# Editing a Minibinder Against a MobB Domain

## The starting design

The starting design was a 74-residue minibinder whose third helix and C-terminal tail lay against a molybdopterin-guanine dinucleotide biosynthesis protein B (MobB) domain-containing protein from Paenibacillaceae. All structures and outcomes were computed rather than measured, with each effect judged by comparing predicted interfaces.

Target sequence: MPTSIIQIVGFKNTGKTTLTAALVKQLAEAGCRVGTVKHDGHDFDIDHPGTDTWQHREAGAHKIAITSPHRTAIMEQRPTPLNELLQQFREMDWVIVEGFKQERYPKIVLIRKEEDEALVMQLEQVVAVASWYPVSFDGLPVFTVEDSAGMAAWIREERGKGAFVLEEPT

Starting binder sequence: NRMIELARKAAKNEGEFEEYLREIRRLGKREAEIEAKLAANASAAVKAEHRENRHQMKLLEGMLMILAGVDDDD

Predicted structure:
């Protein structure tokens, strides 16, 4: 079964991470294998000063892997385009992408203030809205931000109709 | 004031900035006209007009935030 993708987008402080985590929980409880990808517009730290892999990075390693009986991490010292990242997730049932507002994958838009509604009107492939307040948009389902179960059920139903397929690269 | 700052960040050139300023000023003038109507007669129709104009002002703000790259992912 092909991997499905959905983006979770919104301005700062609209609850993107909370909704992403809630959807991951819902889909994993339904038996789906779920991956996530997050855009960070700033630098980020996953490693800690003094660890073995941190020392490898400080020495100049461009790509680092660490593995144990239970997990593996891979770190690369370069920006990676979203379409390239997604190729690493093809064994998943779902990939939830937090951010990357300008990317053209199916997306749920989080809105908290009226100015956020511009995202619904301007971005491509908006399939649903998650809103902090009562609102409607012609042709789009609107969920309250707390209704992660409803959103999860809806995206799974639409997947069954052939929506959200992560297409092969061109 | 905030809108003008957003318009400056959003504009690629002075021509685009002037276009955004014209829209900001148009909606601001409309808002003042509606507020005068509300002071004279707060009918349901005038209140609806006020809500619509304020909504358009918020949509413009959101569009300028997108174009200016405000609140990039974090």
């Amino acid at each position: 079964m092909p991997t499905s993708i959905i983006q979770i987008v919104g301005f700062k402080n609209t609850g993107k991470t909370t909704l992403t985590a809630a959807l991951v929980k819902q889909l994993a409880e339904a038996g789906c294998r779920v991956g996530t990808v997050k855009h960070d517009g700033h630098d980020f730290d996953i490693d800690h000063p003094g660890t073995d892999t941190w020392q490898h990075r400080e020495a100049g390693a461009h790509k680092i892997a660490i593995t144990s009986p239970h997990r593996t991490a891979i770190m690369e010292q370069r920006p990676t385009p979203l379409n390239e990242l997604l190729q690493q997730f093809r064994e998943m049932d779902w990939v939830i992408v937090e951010g990357f507002k300008q990317e053209r994958y199916p997306k749920i838009v989080l809105i908290r203030k009226e100015e956020d509604e511009a995202l619904v009107m301007q971005l491509e492939q908006v399939v649903a809205v998650a809103s902090w307040y009562p609102v409607s948009f012609d042709g789009l389902p609107v969920f309250t931000v707390e209704d992660s179960a409803g959103m999860a059920a809806w995206i799974r139903e639409e997947r069954g109709k052939g929506a959200f397929v992560l297409e092969e690269p061109t | 004031n905030r809108m003008i700052e957003l318009a400056r960040k959003a504009a690629k050139n002075e021509g685009e900035f002037e276009e955004y300023l014209r829209e900001i000023r148009r909606l601001g003038k409309r808002e003042a006209e509606i507020e005068a109507k509300l002071a004279a007669n707060a009918s349901a129709a005038v209140k609806a007009e006020h809500r619509e104009n304020r909504h358009q002002m918020k949509l413009l703000e959101g569009m300028l935030m997108i174009l200016a790259g405000v609140d990039d992912d974090d």

Along the binder's third helix, His55 hydrogen-bonded to target Glu114, Lys58 rested against Glu114 and Glu115, and Glu61 lay near Glu115. Binder Leu59 met target Glu117 and Met121, Met65 touched Phe11, and Ile66 sat among Phe11, Ala118, Leu119 and Gln122. In the tail, Asp73 hydrogen-bonded to target His39, Gly41 and Phe100 and formed a salt bridge with Lys101, while the backbone of binder Asp74 bonded to target Lys38.

Each round applied edits to the best design so far, called the template.

## Round 1: K58N and I66W

Together, K58N and I66W in the third helix made the modelled interface deteriorate sharply. The binder could no longer be placed reliably. Tryptophan may have been too bulky for the site Ile66 occupied beside target Phe11 and Leu119, although its effect could not be separated from that of K58N.

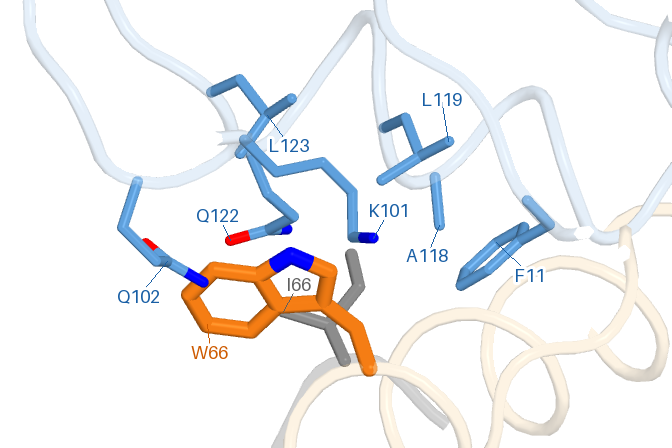
I66W overlaid on the earlier pose, with the old side chain gray, the new one orange, and target residues including Phe11 and Leu119 blue. The close-ups each come from a single predicted structure, whose polar contacts are dashed; some don't hold up in repeat predictions, and the text doesn't count them.

## Round 2: K58L

K58L underperformed the template in silico. Binder Lys58 had lain against target Glu114 and Glu115, whereas the leucine variant had no dependable pose. A branched hydrophobic side chain may sit poorly against this acidic pair.

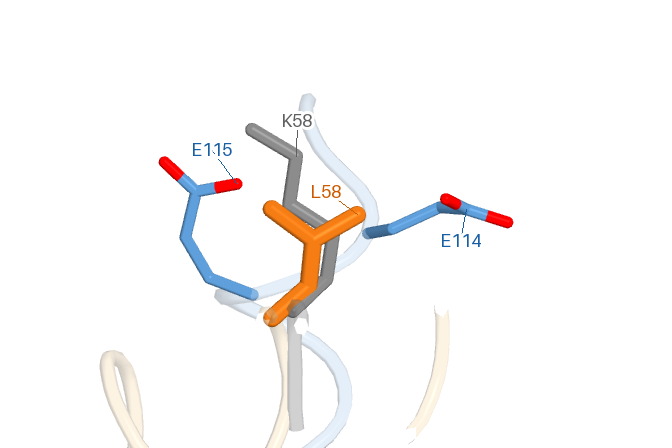
K58L beside target Glu114 and Glu115.

## Round 3: D73S

The tail edit D73S was predicted to be harmful. Aspartate had linked the tail to target His39, Gly41, Phe100 and Lys101, and without it the binder's placement became uncertain. Serine, shorter and uncharged, presumably could not sustain that network, particularly the salt bridge to Lys101.

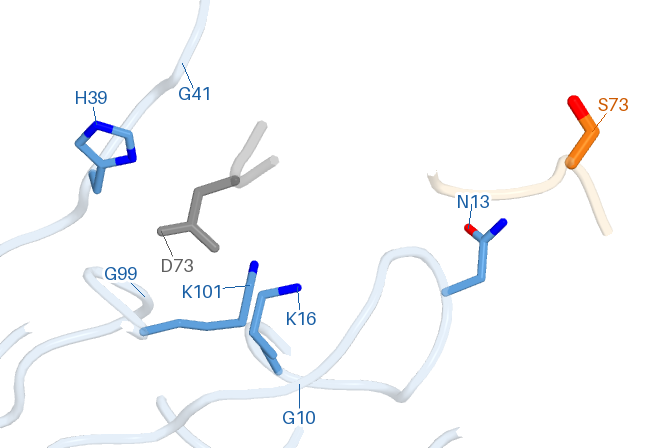
D73S overlaid on the earlier pose, near target His39, Gly41 and Lys101.

## Round 4: E61K

With E61K, the modelled interface improved greatly. The original glutamate on the third helix had held a negative charge close to target Glu115, and lysine formed a salt bridge with that same residue. Turning a repulsion into an attraction probably explained the size of the gain. This variant became the template.

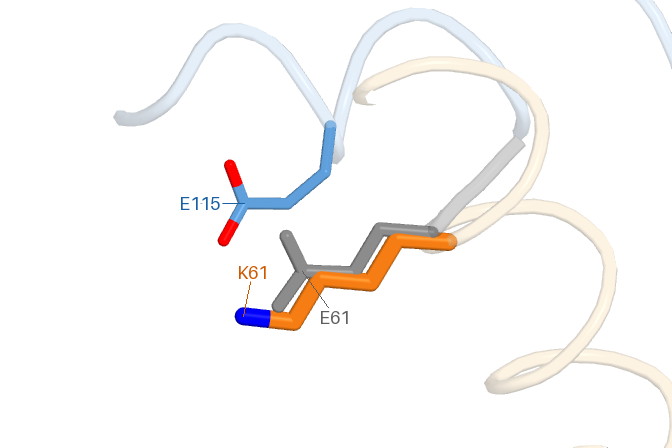
E61K beside target Glu115.

## Round 5: E18Q, D71G and D72F

The combination of E18Q, D71G and D72F outperformed the template in silico. In the tail, Phe72 exchanged the aspartate's salt bridge with target Lys101 for packing against Gly10, Phe11, Lys101 and Leu119. Binder Gly71 made a backbone-to-backbone hydrogen bond with target Lys12, which Asp71 had only grazed. Position 18, on the second helix, had no lasting target contact before or after.

Aromatic packing and glycine's flexibility were both plausible contributors, but neither was isolated. Binder His55 lost its packing against target Glu114 while keeping its hydrogen bond. The tail also rearranged, with Asp73 now meeting target Lys12 and Lys16, and Asp74 taking over at His39, Phe100 and Lys101. All three edits were carried forward.

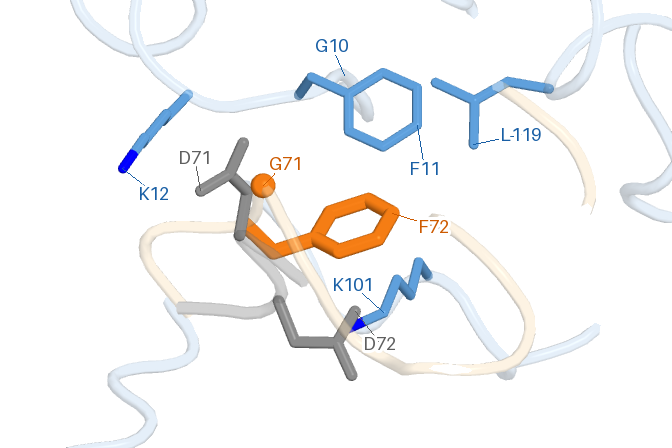
D72F and D71G with target Gly10, Phe11, Lys12, Lys101 and Leu119.

## Round 6: H55K, G71W and D73L

H55K, G71W and D73L were jointly predicted to be very harmful. No reliable pose emerged. Each edit replaced a residue with a polar interaction: binder His55 with target Glu114, Gly71 with the backbone of Lys12, and Asp73 with Lys16. Bulky nonpolar residues may have suited the target's lysine-rich surface poorly, but the responsible edit was not identified.

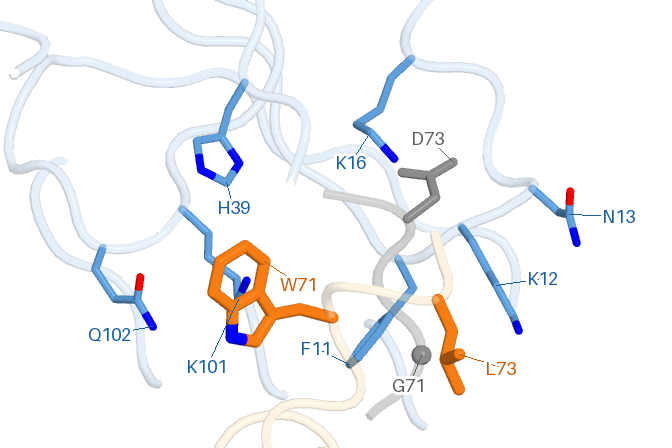
G71W and D73L overlaid on the earlier pose, near target Lys12, Lys16 and Lys101.

## Round 7: D74I

The modelled interface deteriorated severely with D74I. The binder's terminal aspartate had engaged target His39, hydrogen-bonded to the backbone of Phe100 and formed a salt bridge with Lys101. Isoleucine lay against target His42 instead. Its side chain offers neither charge nor hydrogen bonding, and the new packing apparently could not replace them.

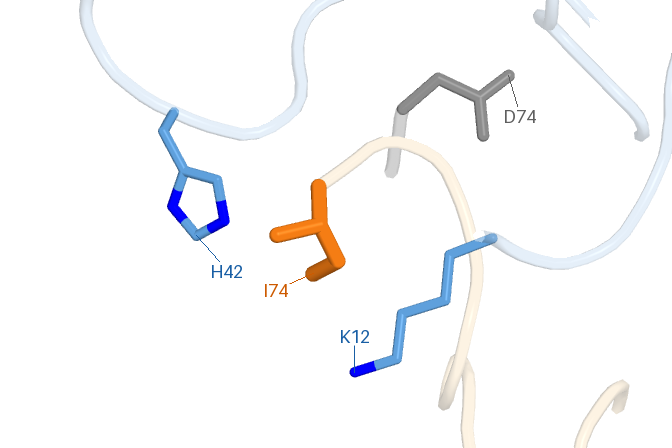
D74I near target Lys12 and His42, with the old binder overlaid on the new pose.

## Round 8: K58A

K58A was predicted to be harmless, performing about as well as the template. Alanine gave up the lysine's salt bridge with target Glu114 but still rested against Glu114 and Glu115, suggesting that the bridge contributed little. The earlier cost of leucine may therefore have reflected shape more than lost charge, though it arose in a different template. The edit was not adopted in this round.

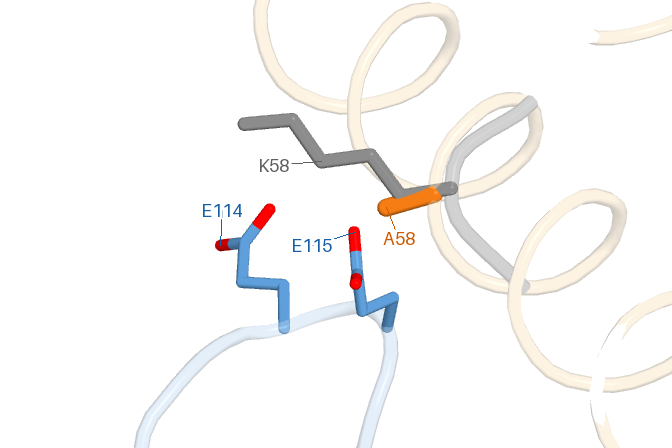
K58A beside target Glu114 and Glu115.

## Round 9: K58A and M63L

When K58A was paired with M63L, the modelled interface improved. On the third helix, Met63 had only brushed target Ala118 and Gln122, whereas leucine settled against Gln122. Binder Ala58 behaved as before, and His55 lost its hydrogen bond to target Glu114. Since K58A alone had been neutral, the gain probably came from leucine, whose less flexible side chain may have fitted the target helix better. Both edits entered the template.

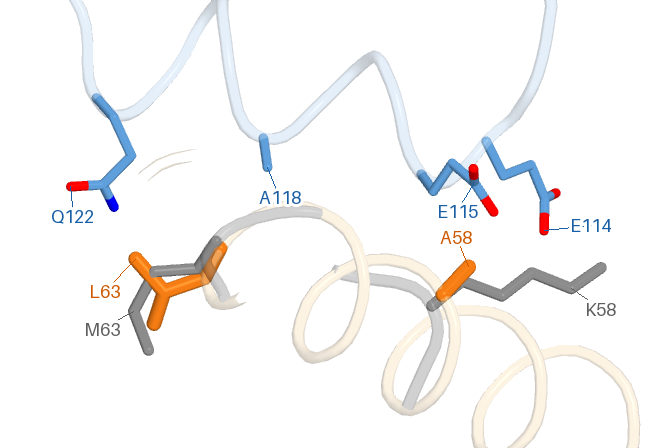
K58A and M63L with target Glu114, Glu115, Ala118 and Gln122.

## Round 10: D74G

D74G underperformed by a wide margin in silico. In this template, the backbone of binder Asp74 hydrogen-bonded to that of target Gly41, while the substituted glycine merely skimmed His42. Although glycine retains the same backbone groups, its flexibility and lack of an acidic side chain may have let the tail drift. Like D74I, this pointed to a role for aspartate in positioning the terminus.

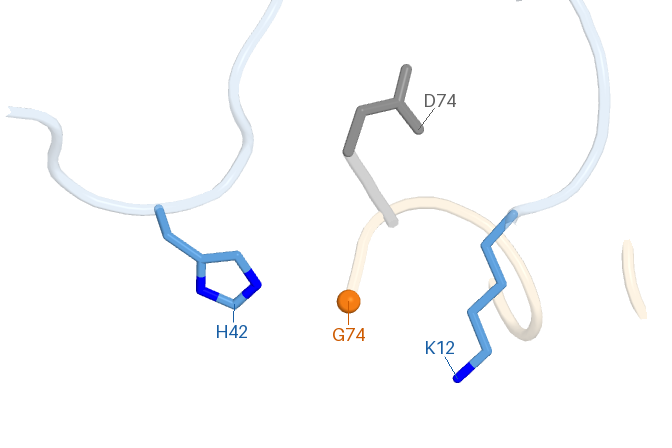
D74G near target Lys12 and His42, with the old binder overlaid on the new pose.

## Round 11: A58Y, G62S and I66L

Combining A58Y, G62S and I66L caused a large deterioration of the modelled interface. The binder's position became uncertain. Its Gly62 had lain just within reach of target Phe11, Glu115 and Ala118, so even serine might have crowded that site. Tyrosine's bulk beside target Glu114, or leucine's different branching beside Leu119, could equally have contributed.

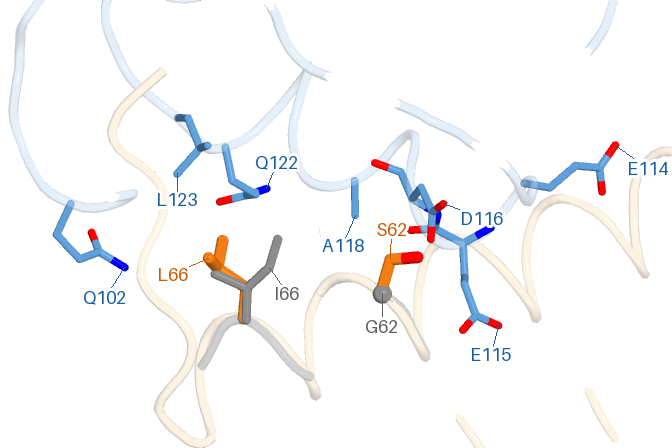
I66L and G62S overlaid on the earlier pose, near target Glu115, Ala118 and Gln122.

## Round 12: L59Y

On the third helix, L59Y was predicted to be harmful. Leucine had contacted target Glu117 and Met121. Tyrosine kept Met121, traded Glu117 for Ala118 and added a hydrogen bond to Gln122, but binder Asp74 lost its backbone bond to target Gly41. The larger ring may have shifted the binder enough to disturb the distant tail.

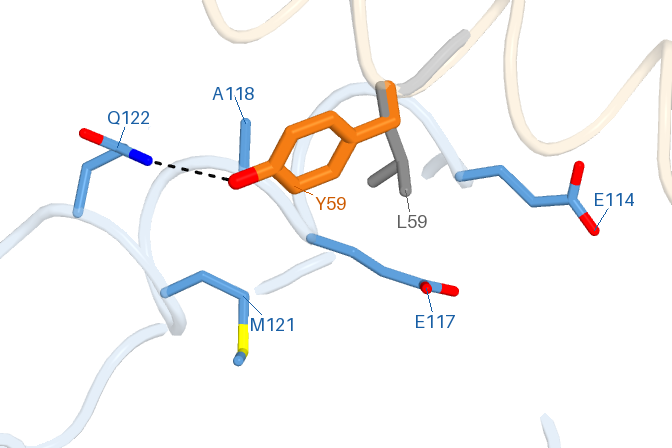
L59Y among target Glu117, Ala118, Met121 and Gln122.

## Round 13: K61F, L63M and M65G

The variant carrying K61F, L63M and M65G greatly underperformed in silico. It could not be positioned with confidence. The edits removed the charge that paired with target Glu115, reverted the leucine against Gln122, and deleted the side chain touching Phe11. Glycine may also have destabilized the helix, but these costs could not be separated.

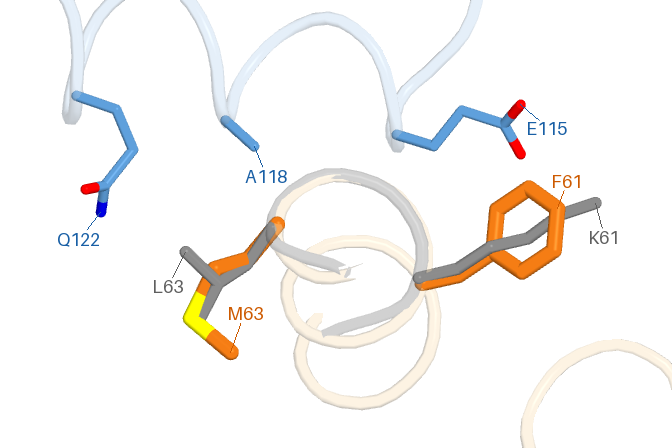
L63M and K61F overlaid on the earlier pose, near target Glu115, Ala118 and Gln122.

## Round 14: A58K and F72I

A58K with F72I was predicted to be strongly harmful. Binder Phe72 had nestled against target Gly10, Phe11, Lys101 and Leu119, whereas isoleucine made only glancing contact with Lys12 and Lys101. The tail's bond to target Gly41 also disappeared, and the restored Lys58 lay against Glu114. Because lysine and alanine had been interchangeable at position 58 earlier, loss of the aromatic ring was the likelier cause.

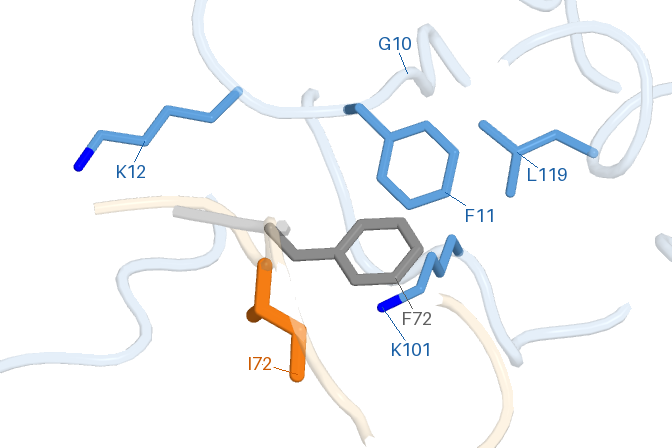
F72I with target Gly10, Phe11, Lys12, Lys101 and Leu119.

## Round 15: I66K

On its own, I66K made the modelled interface deteriorate drastically. Isoleucine had fitted against target Ala118, Leu119 and Gln122, and the lysine variant yielded no trustworthy pose. This largely nonpolar site probably accommodated a long, charged side chain poorly.

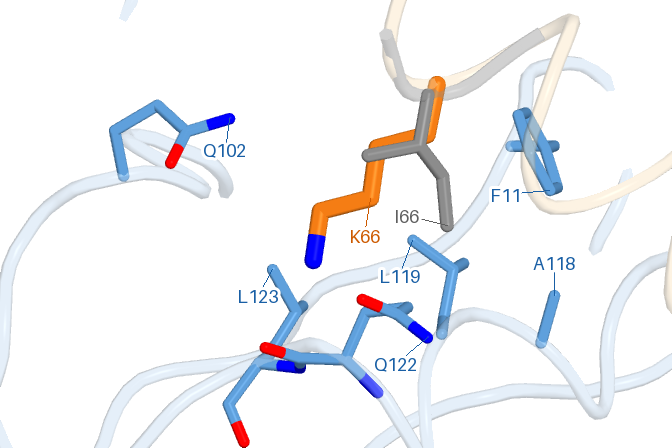
I66K overlaid on the earlier pose, near target Ala118, Leu119 and Gln122.

## Round 16: R54M, I66T and F72S

Introduced together, R54M, I66T and F72S underperformed heavily in silico. The binding arrangement was left unresolved. Binder Arg54 had scarcely reached target Glu114, while Ile66 and Phe72 had both lain against Leu119. Making those two smaller and more polar plausibly eroded the hydrophobic centre of the interface, although no edit was isolated.

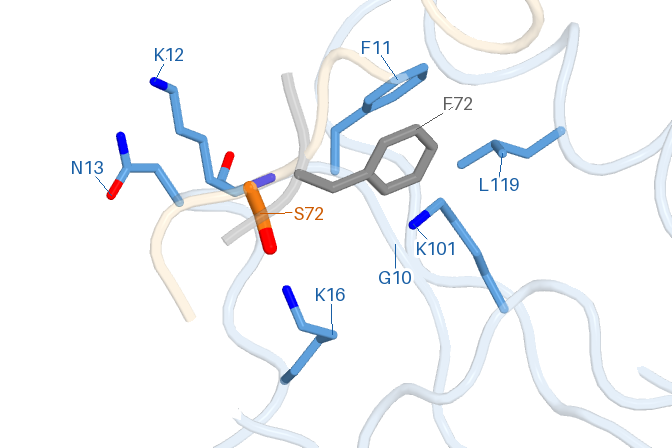
F72S overlaid on the earlier pose, near target Phe11, Lys101 and Leu119.

## Round 17: A58G, K61H and D73K

The predicted effect of A58G, K61H and D73K was severely harmful. No convincing placement was found. Histidine, usually neutral, would be a poor substitute in the salt bridge with target Glu115, and binder Lys73 would face like charges at target Lys12 and Lys16. Either change, or a helix loosened by glycine, could have contributed.

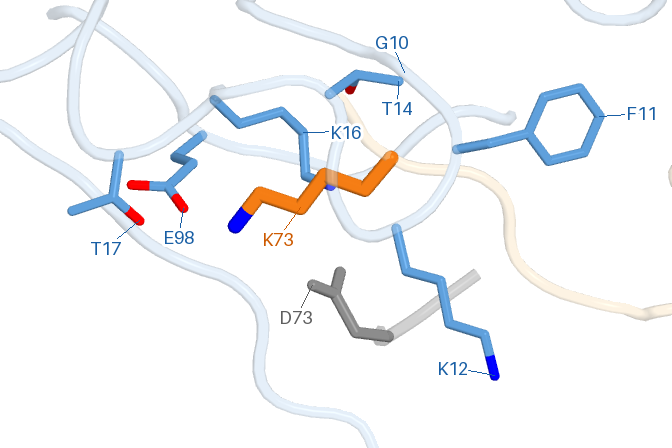
D73K overlaid on the earlier pose, near target Lys12 and Lys16.

## Round 18: A58M and I66V

With A58M and I66V, the modelled interface deteriorated greatly. Methionine kept alanine's contacts with target Glu114 and Glu115. Valine retained target Leu119 but lost Ala118 and Gln122, and the tail's backbone bond to Gly41 vanished. The shorter side chain may have underfilled its site, though a cost from methionine could not be excluded.

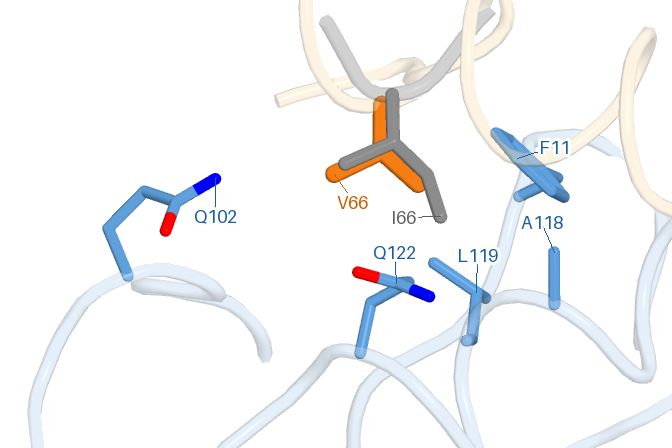
I66V among target Phe11, Ala118, Leu119 and Gln122.

## The best design and what the target favored

The best design was the template established in round 9, carrying E18Q, K58A, E61K, M63L, D71G and D72F. It far outperformed the starting design in silico, and its interface was predicted with confidence.

Final binder sequence: NRMIELARKAAKNEGEFQEYLREIRRLGKREAEIEAKLAANASAAVKAEHRENRHQMALLKGLLMILAGVGFDD

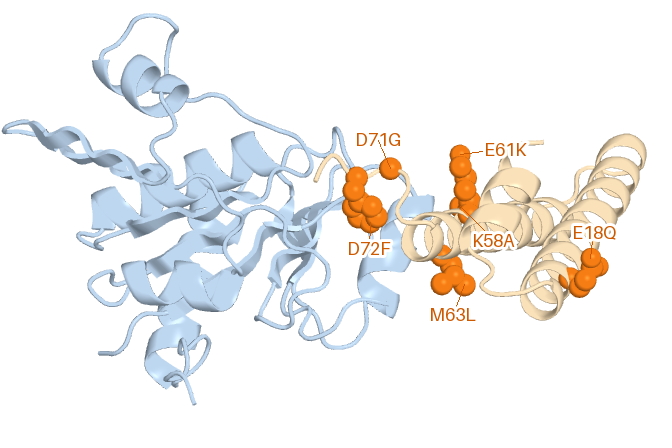
The final complex, with the target pale blue, the binder pale orange, and side chains that differ from the start as orange spheres.

Along the binder's third helix, the predictions favored a positive charge at position 61, opposite target Glu115, beside closely fitted hydrophobic residues. Binder Leu59 lay against target Met121, Leu63 against Gln122, Met65 against Phe11, and Ile66 against Ala118, Leu119 and Gln122. Every variant replacing Ile66 fared much worse, although only lysine was tested alone. Position 58 accepted lysine or alanine, while His55, Gly62 and Met65 were never edited singly, leaving their requirements less certain.

In the tail, the predictions favored glycine at 71 beside the backbone of target Lys12, together with an aromatic ring at 72 against Phe11 and Leu119. They also favored aspartates at 73 and 74, which in the final design engaged target Lys16 and the backbone of Gly41, respectively. They disfavored an acid facing target Glu115, leucine at binder position 58, tyrosine at 59, a charged side chain at 66, and the loss of either terminal aspartate.